The target was 2-amino-4-hydroxy-6-hydroxymethyldihydropteridine pyrophosphokinase from Bacteroidales.

Target sequence: MKTTANVQTSQNSSRKNKVFLALGSNLGDRDALLDAAEALIGRRVGKIVAKSSRFENPAAGFKSDNDFLNEAIEVATVLSPQSLLSEINGIERCLGRERKSMACEYHDRTMDIDIIYYGDAIINEPQLVVPHPRMAERMFVLQPLNEIAPGFVHPLLHRTSSELLASLQSG

Starting nanobody, numbered sequentially: DVQLVESGGGLVQPGGSLRLSCAASESIFRNNYMAWYRQGPGEQRELVAVITSGGLTNYADSVKGRFTISRDNAKNMVYLLMSNLRPEDTAVYYCNRVFGNPWGQGTQVTVSS

Structure prediction before any mutation:
């Protein structure tokens, strides 16, 4: 297994990094919030190269007003992983502002954006673990990811998105 | 507050087996990739095996088929079952989250005839 040494490869100043993000919303007008998140990502993070279909994921095991709507997107960005995380946190705050301080409903999320992959980088910092450490056990990540990047190889597990999805479905 | 305690190392003959254990604090363990590394004399620390929180694994080519990583999420424990050991497996073995800090003391494995 090779390590994060590949992250330290010098980059051409015009080079953009291939990033996969998982987006989810389970409160309010979920499609409108996902559309808004995509617009902000396009402005603050980089060009959206691909988008998956949107999938419903029941939050409590049955459909309700609190079901998640999930998608995956591929973004080309010049941001560092840490700057990407900072922008993502800002977008989540912008779209979900004021719920945390005024409501006791901490399990509901207006917008949730996770970094799934940052190229083939392996990153493990207190608030930034890439590839996402639970992606291989999450159907709501693997299903949309497989639509847009079935052949993308997980740098730690050395399996493609389609192989990971197949493993989760058979297990 | 960060704690990693490796154990189970020892002296073993070629072809032998050992089972390493690692107790990790919840802050290191929970929802993280966990891994075993080893460092031979004069060498850099290298990743030997990785396991996701859901139990998917991957191994360095040099140990594939001989080593098995596992974890017990209820006990915050990670294990490395090593079989068919070779002299080149001699090293100090460490567990951690992938590329985490700090490191434990490690546990010495020595394979010699």
């Amino acid at each position: 297994m090779k390590t994060t040494a590949n992250v330290q490869t010098s980059q051409n100043s015009s080079r953009k990094n291939k990033v996969f993000l998982a987006l989810g919303s389970n409160l309010g007008d979920r499609d409108a919030l996902l559309d808004a998140a995509e617009a902000l990502i396009g402005r603050r993070v980089g060009k959206i190269v691909a988008k998956s279909s949107r999938f419903e994921n029941p939050a409590a095991g049955f459909k309700s007003d609190n079901d998640f709507l999930n998608e995956a997107i591929e973004v080309a960005t010049v941001l560092s992983p840490q700057s990407l995380l900072s922008e993502i946190n800002g977008i989540e705050r912008c779209l979900g502002r004021e719920r945390k301080s005024m409501a006791c409903e901490y399990h509901d999320r207006t917008m949730d954006i996770d970094i799934i992959y940052y190229g083939d980088a392996i990153i493990n910092e207190p608030q930034l673990v890439v590839p996402h450490p639970r992606m291989a056990e999450r159907m709501f990540v693997l299903q949309p990811l497989n639509e847009i990047a079935p052949g993308f190889v997980h740098p730690l597990l050395h399996r493609t998105s389609s192989e990971l999805l197949a493993s989760l479905q058979s297990g | 507050d960060v704690q990693l305690v490796e154990s189970g190392g020892g002296l073993v003959q070629p072809g032998g087996s050992l089972r390493l254990s690692c107790a990790a604090s919840e802050s290191i363990f929970r929802n993280n990739y966990m891994a075993w590394y080893r460092q031979g004399p004069g060498e850099q620390r290298e990743l030997v095996a990785v396991i996701t929180s859901g139990g998917l694994t991957n191994y360095a080519d040099s140990v594939k088929g001989r080593f098995t990583i596992s974890r017990d999420n209820a006990k915050n424990m990670v294990y490395l079952l090593m079989s068919n050991l070779r002299p080149e497996d001699t090293a100090v073995y460490y567990c951690n989250r992938v590329f985490g800090n700090p490191w434990g003391q490690g546990t010495q494995v020595t394979v010699s005839s």

All structures and outcomes here were computed, so each verdict rests on a prediction rather than an experiment.

The first variant carried Leu56→Tyr in CDR2, where the leucine rested against the target's Leu157. Predicted affinity fell sharply relative to the starting design, which served as the reference. The variant could not be placed reliably on the target, so its contacts were unknown, but the site may have been too closely fitted to leucine to accept an aromatic ring.

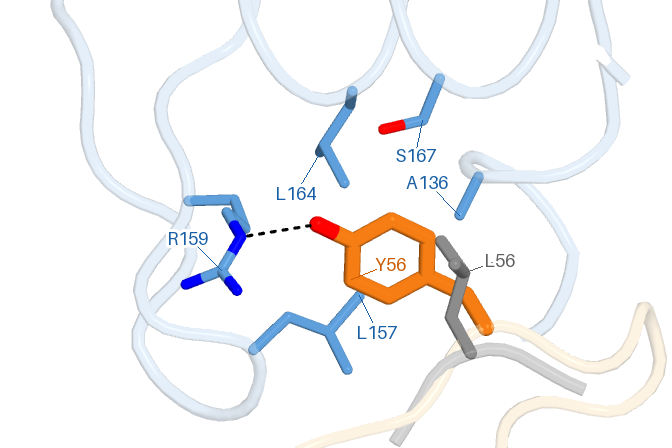
Leu56→Tyr near target Ala136, Leu157 and Arg159, with the old side chain gray, the new one orange and target residues blue. Throughout, dashed lines are the polar contacts of just the one model drawn; the description keeps to bonds found in a majority of the models.

Asn58→Gly removed a CDR2 side chain that lay against target Leu157 and hydrogen-bonded to His158 and the Leu156 backbone. The result was a steep fall in predicted affinity. No dependable binding geometry emerged, plausibly because glycine could replace none of the amide's interactions.

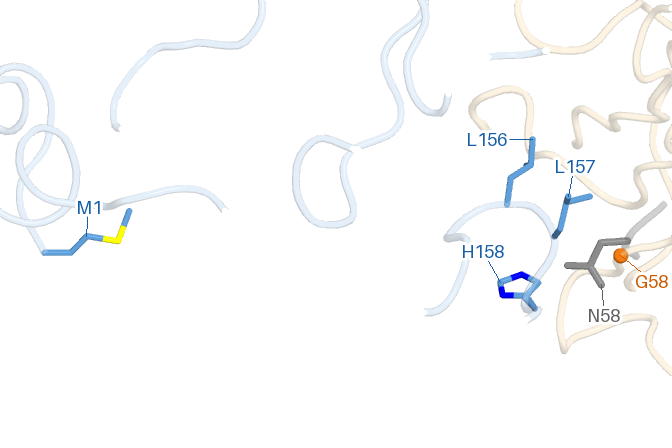
Asn58→Gly beside target Leu156, Leu157 and His158.

The next variant combined Asn32→Ile in CDR1, Thr57→Glu in CDR2 and Arg97→Glu in CDR3. Asn32 and Thr57 had only grazed the target, while Arg97 leaned on its Asn124. Predicted affinity fell heavily, and the modelled complex was uncertain. The shift toward negative charge may have mattered, but no substitution could be blamed individually.

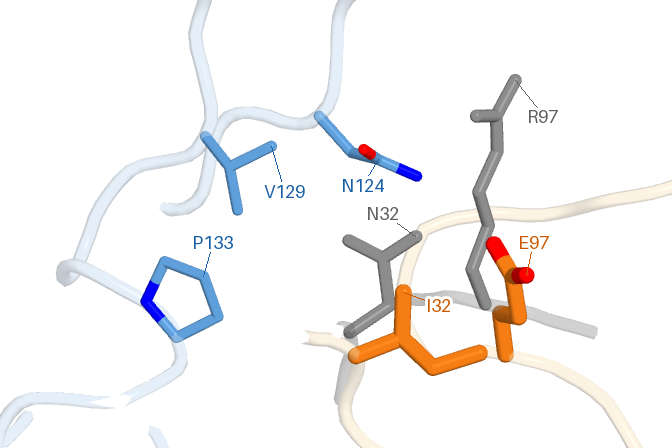
Asn32→Ile and Arg97→Glu near target Asn124, Val129 and Pro133.

Val50→Leu enlarged a CDR2 residue in light contact with target Leu156. Predicted affinity fell far below that of the reference. No trustworthy arrangement was available to explain this, although the longer side chain may have crowded neighbouring binder residues.

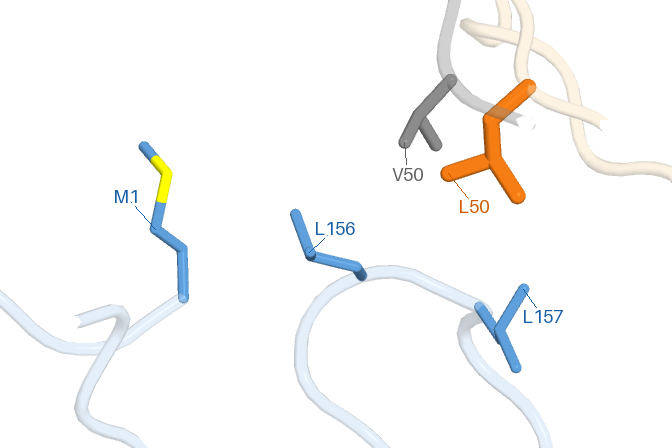
Val50→Leu near target Leu156 and Leu157.

Tyr59→Phe took the hydroxyl from a CDR2 residue with no consistent target contact. Predicted affinity was essentially unchanged, and the substitution was not kept. The phenylalanine brushed target Met1, and binder Leu47 met target Thr3, but these contacts with the target's N terminus apparently contributed little.

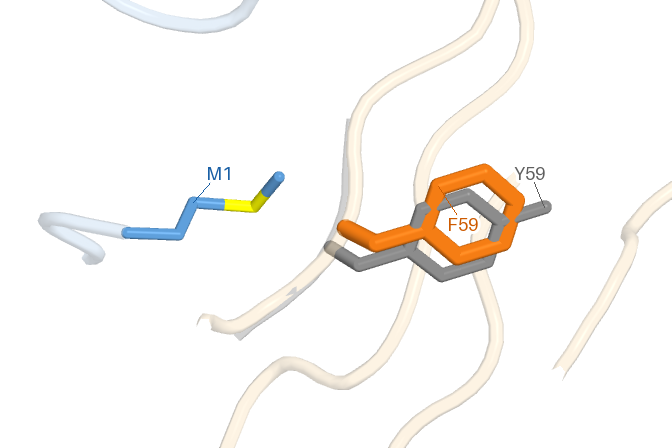
Tyr59→Phe near target Met1.

Thr57→Ser removed a methyl group from a CDR2 residue that skimmed target Leu157 and Arg159. Predicted affinity rose, and this variant became the reference. The backbone of Ser57 now hydrogen-bonded to target Arg159, while binder Arg97 gained a hydrogen bond to target Asn124. Since the bond at position 57 used the main chain, losing threonine's β-branch probably helped indirectly, by letting the backbone settle.

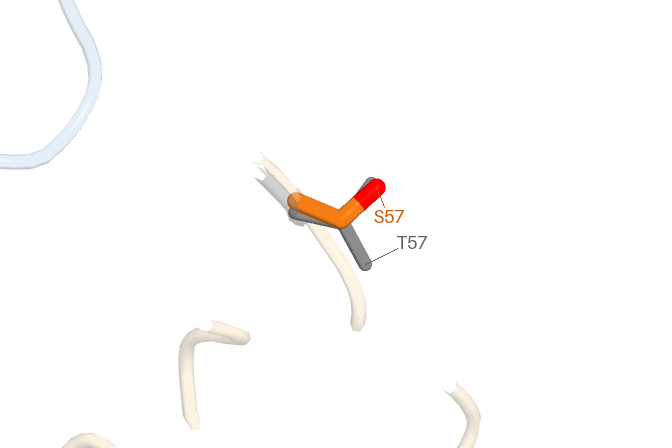
Thr57→Ser, with no target residue near enough to be drawn.

Ser57→Asn was then combined with Arg97→Ser and Phe99→Leu in CDR3. Ser57 had bonded through its backbone to target Arg159, Arg97 had packed against and bonded to target Asn124, and Phe99 had touched target Thr3, Thr4, Ala5 and Ile122. Predicted affinity rose again, and all three substitutions entered the reference. Asn57 and Ser97 preserved the hydrogen bonds, Leu99 kept only the contact with Ile122, and binder Asn58 gained packing against target His158. Smaller side chains thus seemed sufficient in CDR3, although the gain could not be assigned to one substitution.

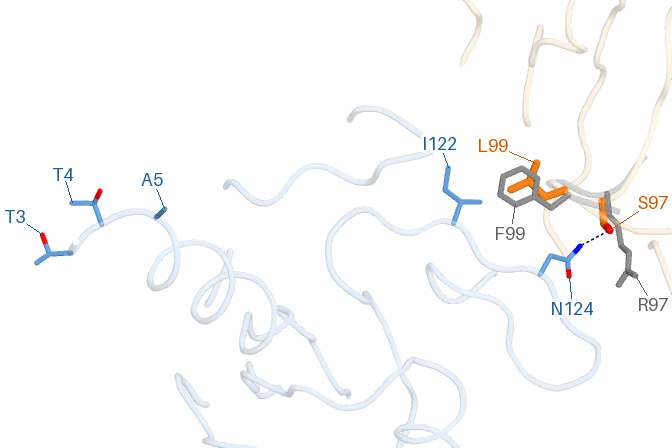
Phe99→Leu and Arg97→Ser with target Thr3, Thr4, Ala5, Ile122 and Asn124.

Another variant joined Tyr33→Lys in CDR1 with Ser97→Thr and Leu99→Ala. Tyr33 had nestled among target Val129, Pro131, His132, Pro133, His154 and Leu156, hydrogen-bonding to His154 and the backbones of Pro131 and His132. Ser97 had bonded to target Asn124, and Leu99 had covered target Ile122. A large fall in predicted affinity followed, with no reliable placement of the binder. Putting a flexible, charged lysine in the ring's pocket was the likeliest cause, though the other substitutions may have contributed.

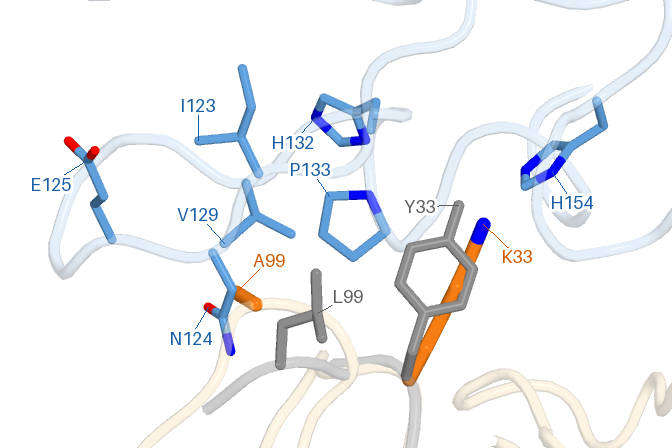
Tyr33→Lys and Leu99→Ala, laid onto the reference pose, near target Asn124, Val129, His132, Pro133 and His154.

Leu56→Pro replaced a leucine that, in the current reference, lay along target Arg159. Predicted affinity fell markedly. Pro56 touched target Ala136 instead, and binder Ser53 bonded to the backbone of target Pro133, but binder Asn31 lost its packing against target Arg134 and binder Thr52 its hydrogen bond to target Glu137. Proline's short reach and constrained backbone probably rearranged the loop.

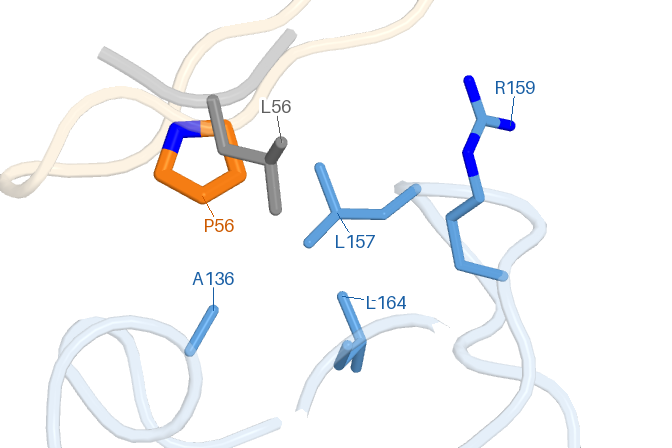
Leu56→Pro among target Ala136, Leu157, Arg159 and Leu164.

Tyr33→Phe, Thr52→Ser and Ser97→Tyr came together. Tyr33 had anchored the hydrogen bonds in its pocket, Thr52 in CDR2 had touched target Leu157 and bonded to Glu137, and Ser97 had bonded to target Asn124. Predicted affinity fell by a wide margin. Phe33 packed against target Pro133, His154, Leu156 and Leu157 but made no hydrogen bonds. Ser52 kept only the Glu137 bond, and Tyr97 met Asn124 without bonding. This suggested that aromatic packing could not replace well-placed hydroxyls, although no substitution was tested alone.

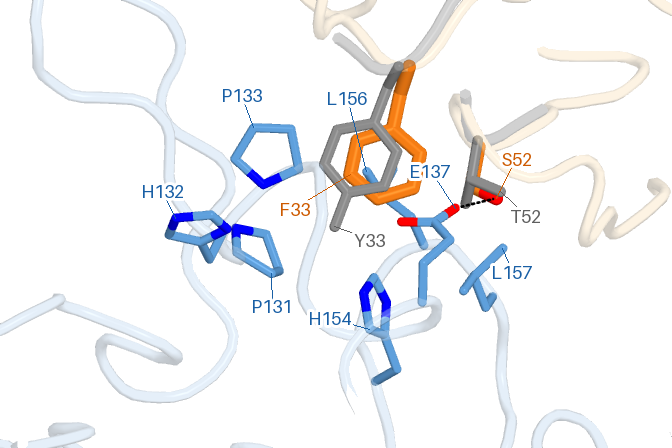
Tyr33→Phe and Thr52→Ser with target Pro131, His132, Pro133, Glu137, His154 and Leu157.

Leu56→Asp put a short acidic side chain where leucine had met target Arg159. Predicted affinity fell sharply, and no credible complex was obtained. A salt bridge might have seemed possible, but leucine probably used the nonpolar stem of the arginine and nearby target Leu157, a surface on which a carboxylate would be costly to bury.

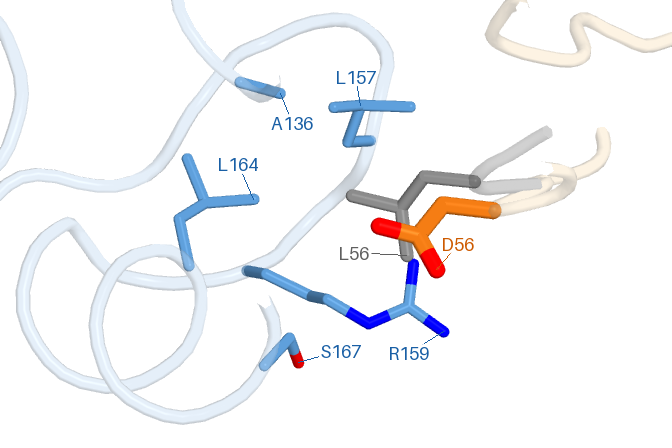
Leu56→Asp near target Ala136, Leu157, Arg159 and Leu164.

The following variant carried Leu56→Ile, Asn58→Gly and Ser97→Arg. The old residues had contacted, respectively, the target's Arg159, its Leu156–His158 stretch and its Asn124. Here too, predicted affinity fell greatly. Ile56 shifted onto target Ala136 and Leu157, while Gly58 and Arg97 made only glancing contacts, without their predecessors' hydrogen bonds. New contacts elsewhere did not compensate. Because Asn58→Gly had been damaging alone, it could account for much of the loss, leaving isoleucine's effect unresolved.

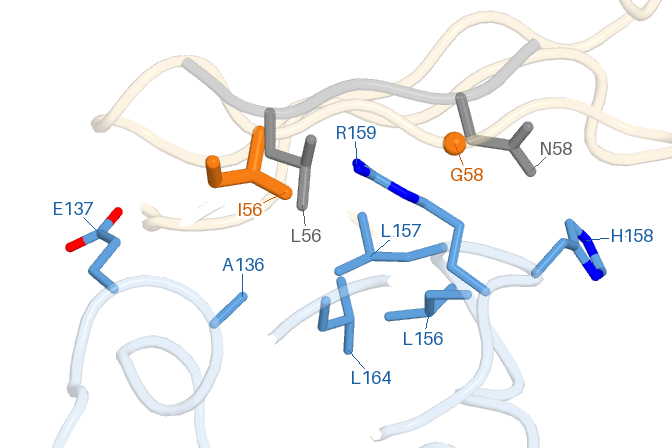
Leu56→Ile and Asn58→Gly near target Ala136, Leu156, Leu157, His158 and Arg159.

Asn32→Arg, Gly54→Arg and Ser97→Glu placed a charge in each CDR. Asn32 had brushed target Asn124, Val129 and Pro133, the Gly54 backbone had bonded to target Glu137, and Ser97 had bonded to target Asn124. The fall in predicted affinity was large, and the binder's position became uncertain. Arginine may not have fitted the turn occupied by glycine, but the three effects could not be separated.

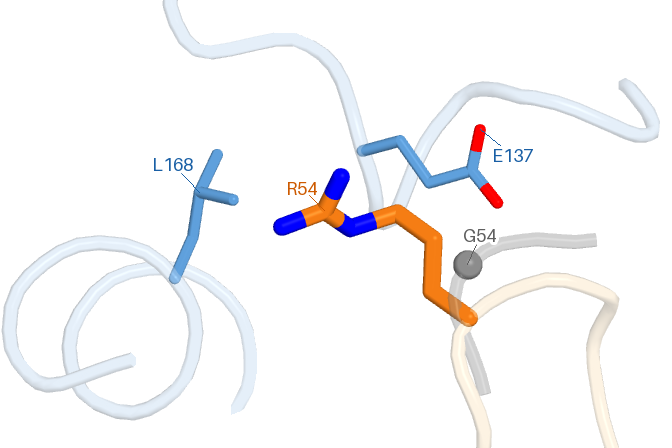
Gly54→Arg near target Glu137 and Leu168.

Asn32→Tyr, Thr52→Ser and Leu99→Asn altered the lightly engaged CDR1 residue, the partner of target Glu137 and Leu157, and the partner of target Ile122. Predicted affinity fell, though less severely. Tyr32 packed against target Asn124 and Val129, and Asn99 bonded to the Ile122 backbone. However, Ser52 had no lasting contact, and binder Asn31 lost its packing against target Arg134. These losses may have outweighed the gains.

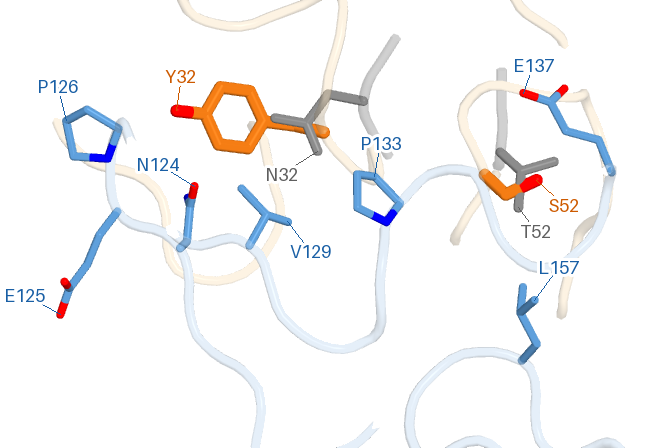
Asn32→Tyr and Thr52→Ser with target Asn124, Val129, Glu137 and Leu157.

Ser53→Pro changed a CDR2 residue that only just reached target Arg134 and Glu137. Predicted affinity rose, making this variant the reference. The proline ring sat against target Pro133 and Arg134, and binder Asn31 exchanged its packing against Arg134 for a hydrogen bond, although binder Asn58 lost its packing against target His158. Proline probably supplied useful nonpolar surface here while steadying a loop shape that already suited the target.

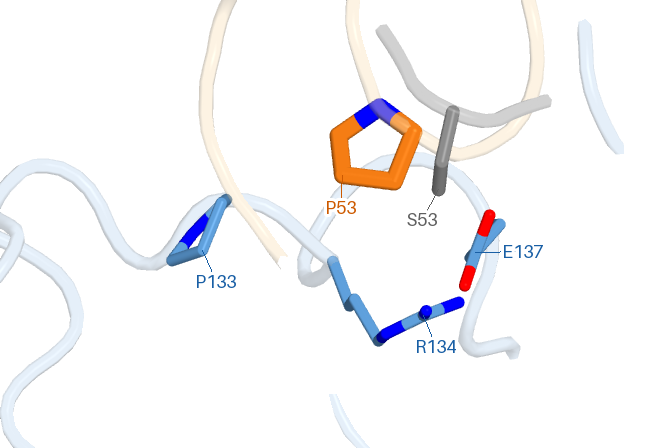
Ser53→Pro beside target Pro133, Arg134 and Glu137.

Leu99→His introduced a polar ring where leucine had rested on target Ile122. Predicted affinity held about level, so leucine was retained. Histidine preserved the packing and added a hydrogen bond to the Ile122 backbone, whose benefit may have been offset by the cost of displacing water.

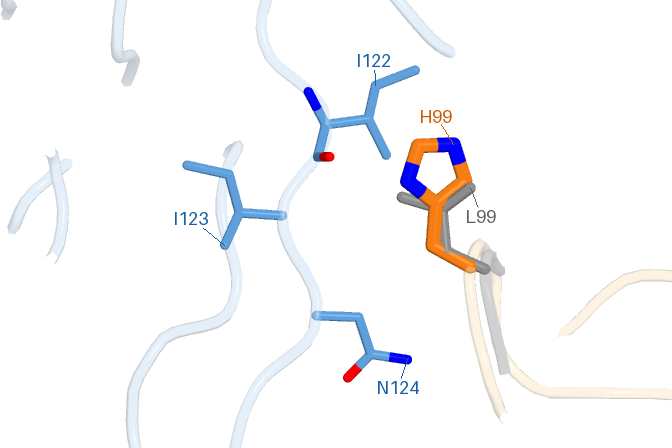
Leu99→His near target Ile122, Ile123 and Asn124.

The best design overall differed from the start by Ser53→Pro, Thr57→Asn, Arg97→Ser and Phe99→Leu. Its predicted affinity was far higher, and its interface was modelled with confidence.

Final sequence: DVQLVESGGGLVQPGGSLRLSCAASESIFRNNYMAWYRQGPGEQRELVAVITPGGLNNYADSVKGRFTISRDNAKNMVYLLMSNLRPEDTAVYYCNSVLGNPWGQGTQVTVSS

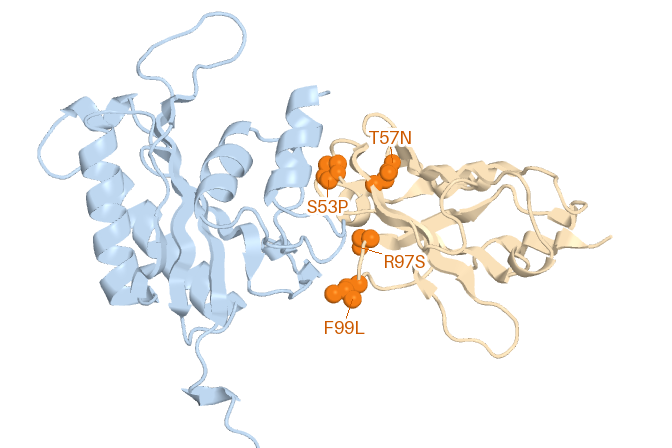
The final complex, with the target pale blue, the binder pale orange and the side chains that differ from the start as orange spheres.

Taken together, the predictions favored a binder with Tyr33 in the pocket around target Pro131–Pro133 and His154, supplying both a ring and a hydroxyl. Along the target's Leu156–Arg159 loop, they favored a compact valine at binder position 50, threonine at 52, a nonpolar leucine at 56 and the hydrogen-bonding amide of Asn58. Serine or asparagine at 57 allowed a backbone bond to target Arg159. Proline at 53 suited target Pro133 and Arg134, with binder Gly54 bonding to target Glu137. In CDR3, Ser97 and the Val98 backbone held target Asn124, while either leucine or histidine at 99 could cover target Ile122.

The predictions disfavored tyrosine, proline or aspartate at binder position 56, glycine at 58 and leucine at 50. Replacing Tyr33, Thr52 or Gly54, enlarging Asn32, or putting glutamate at 97 also accompanied falls in predicted affinity, although that evidence came only from combined substitutions.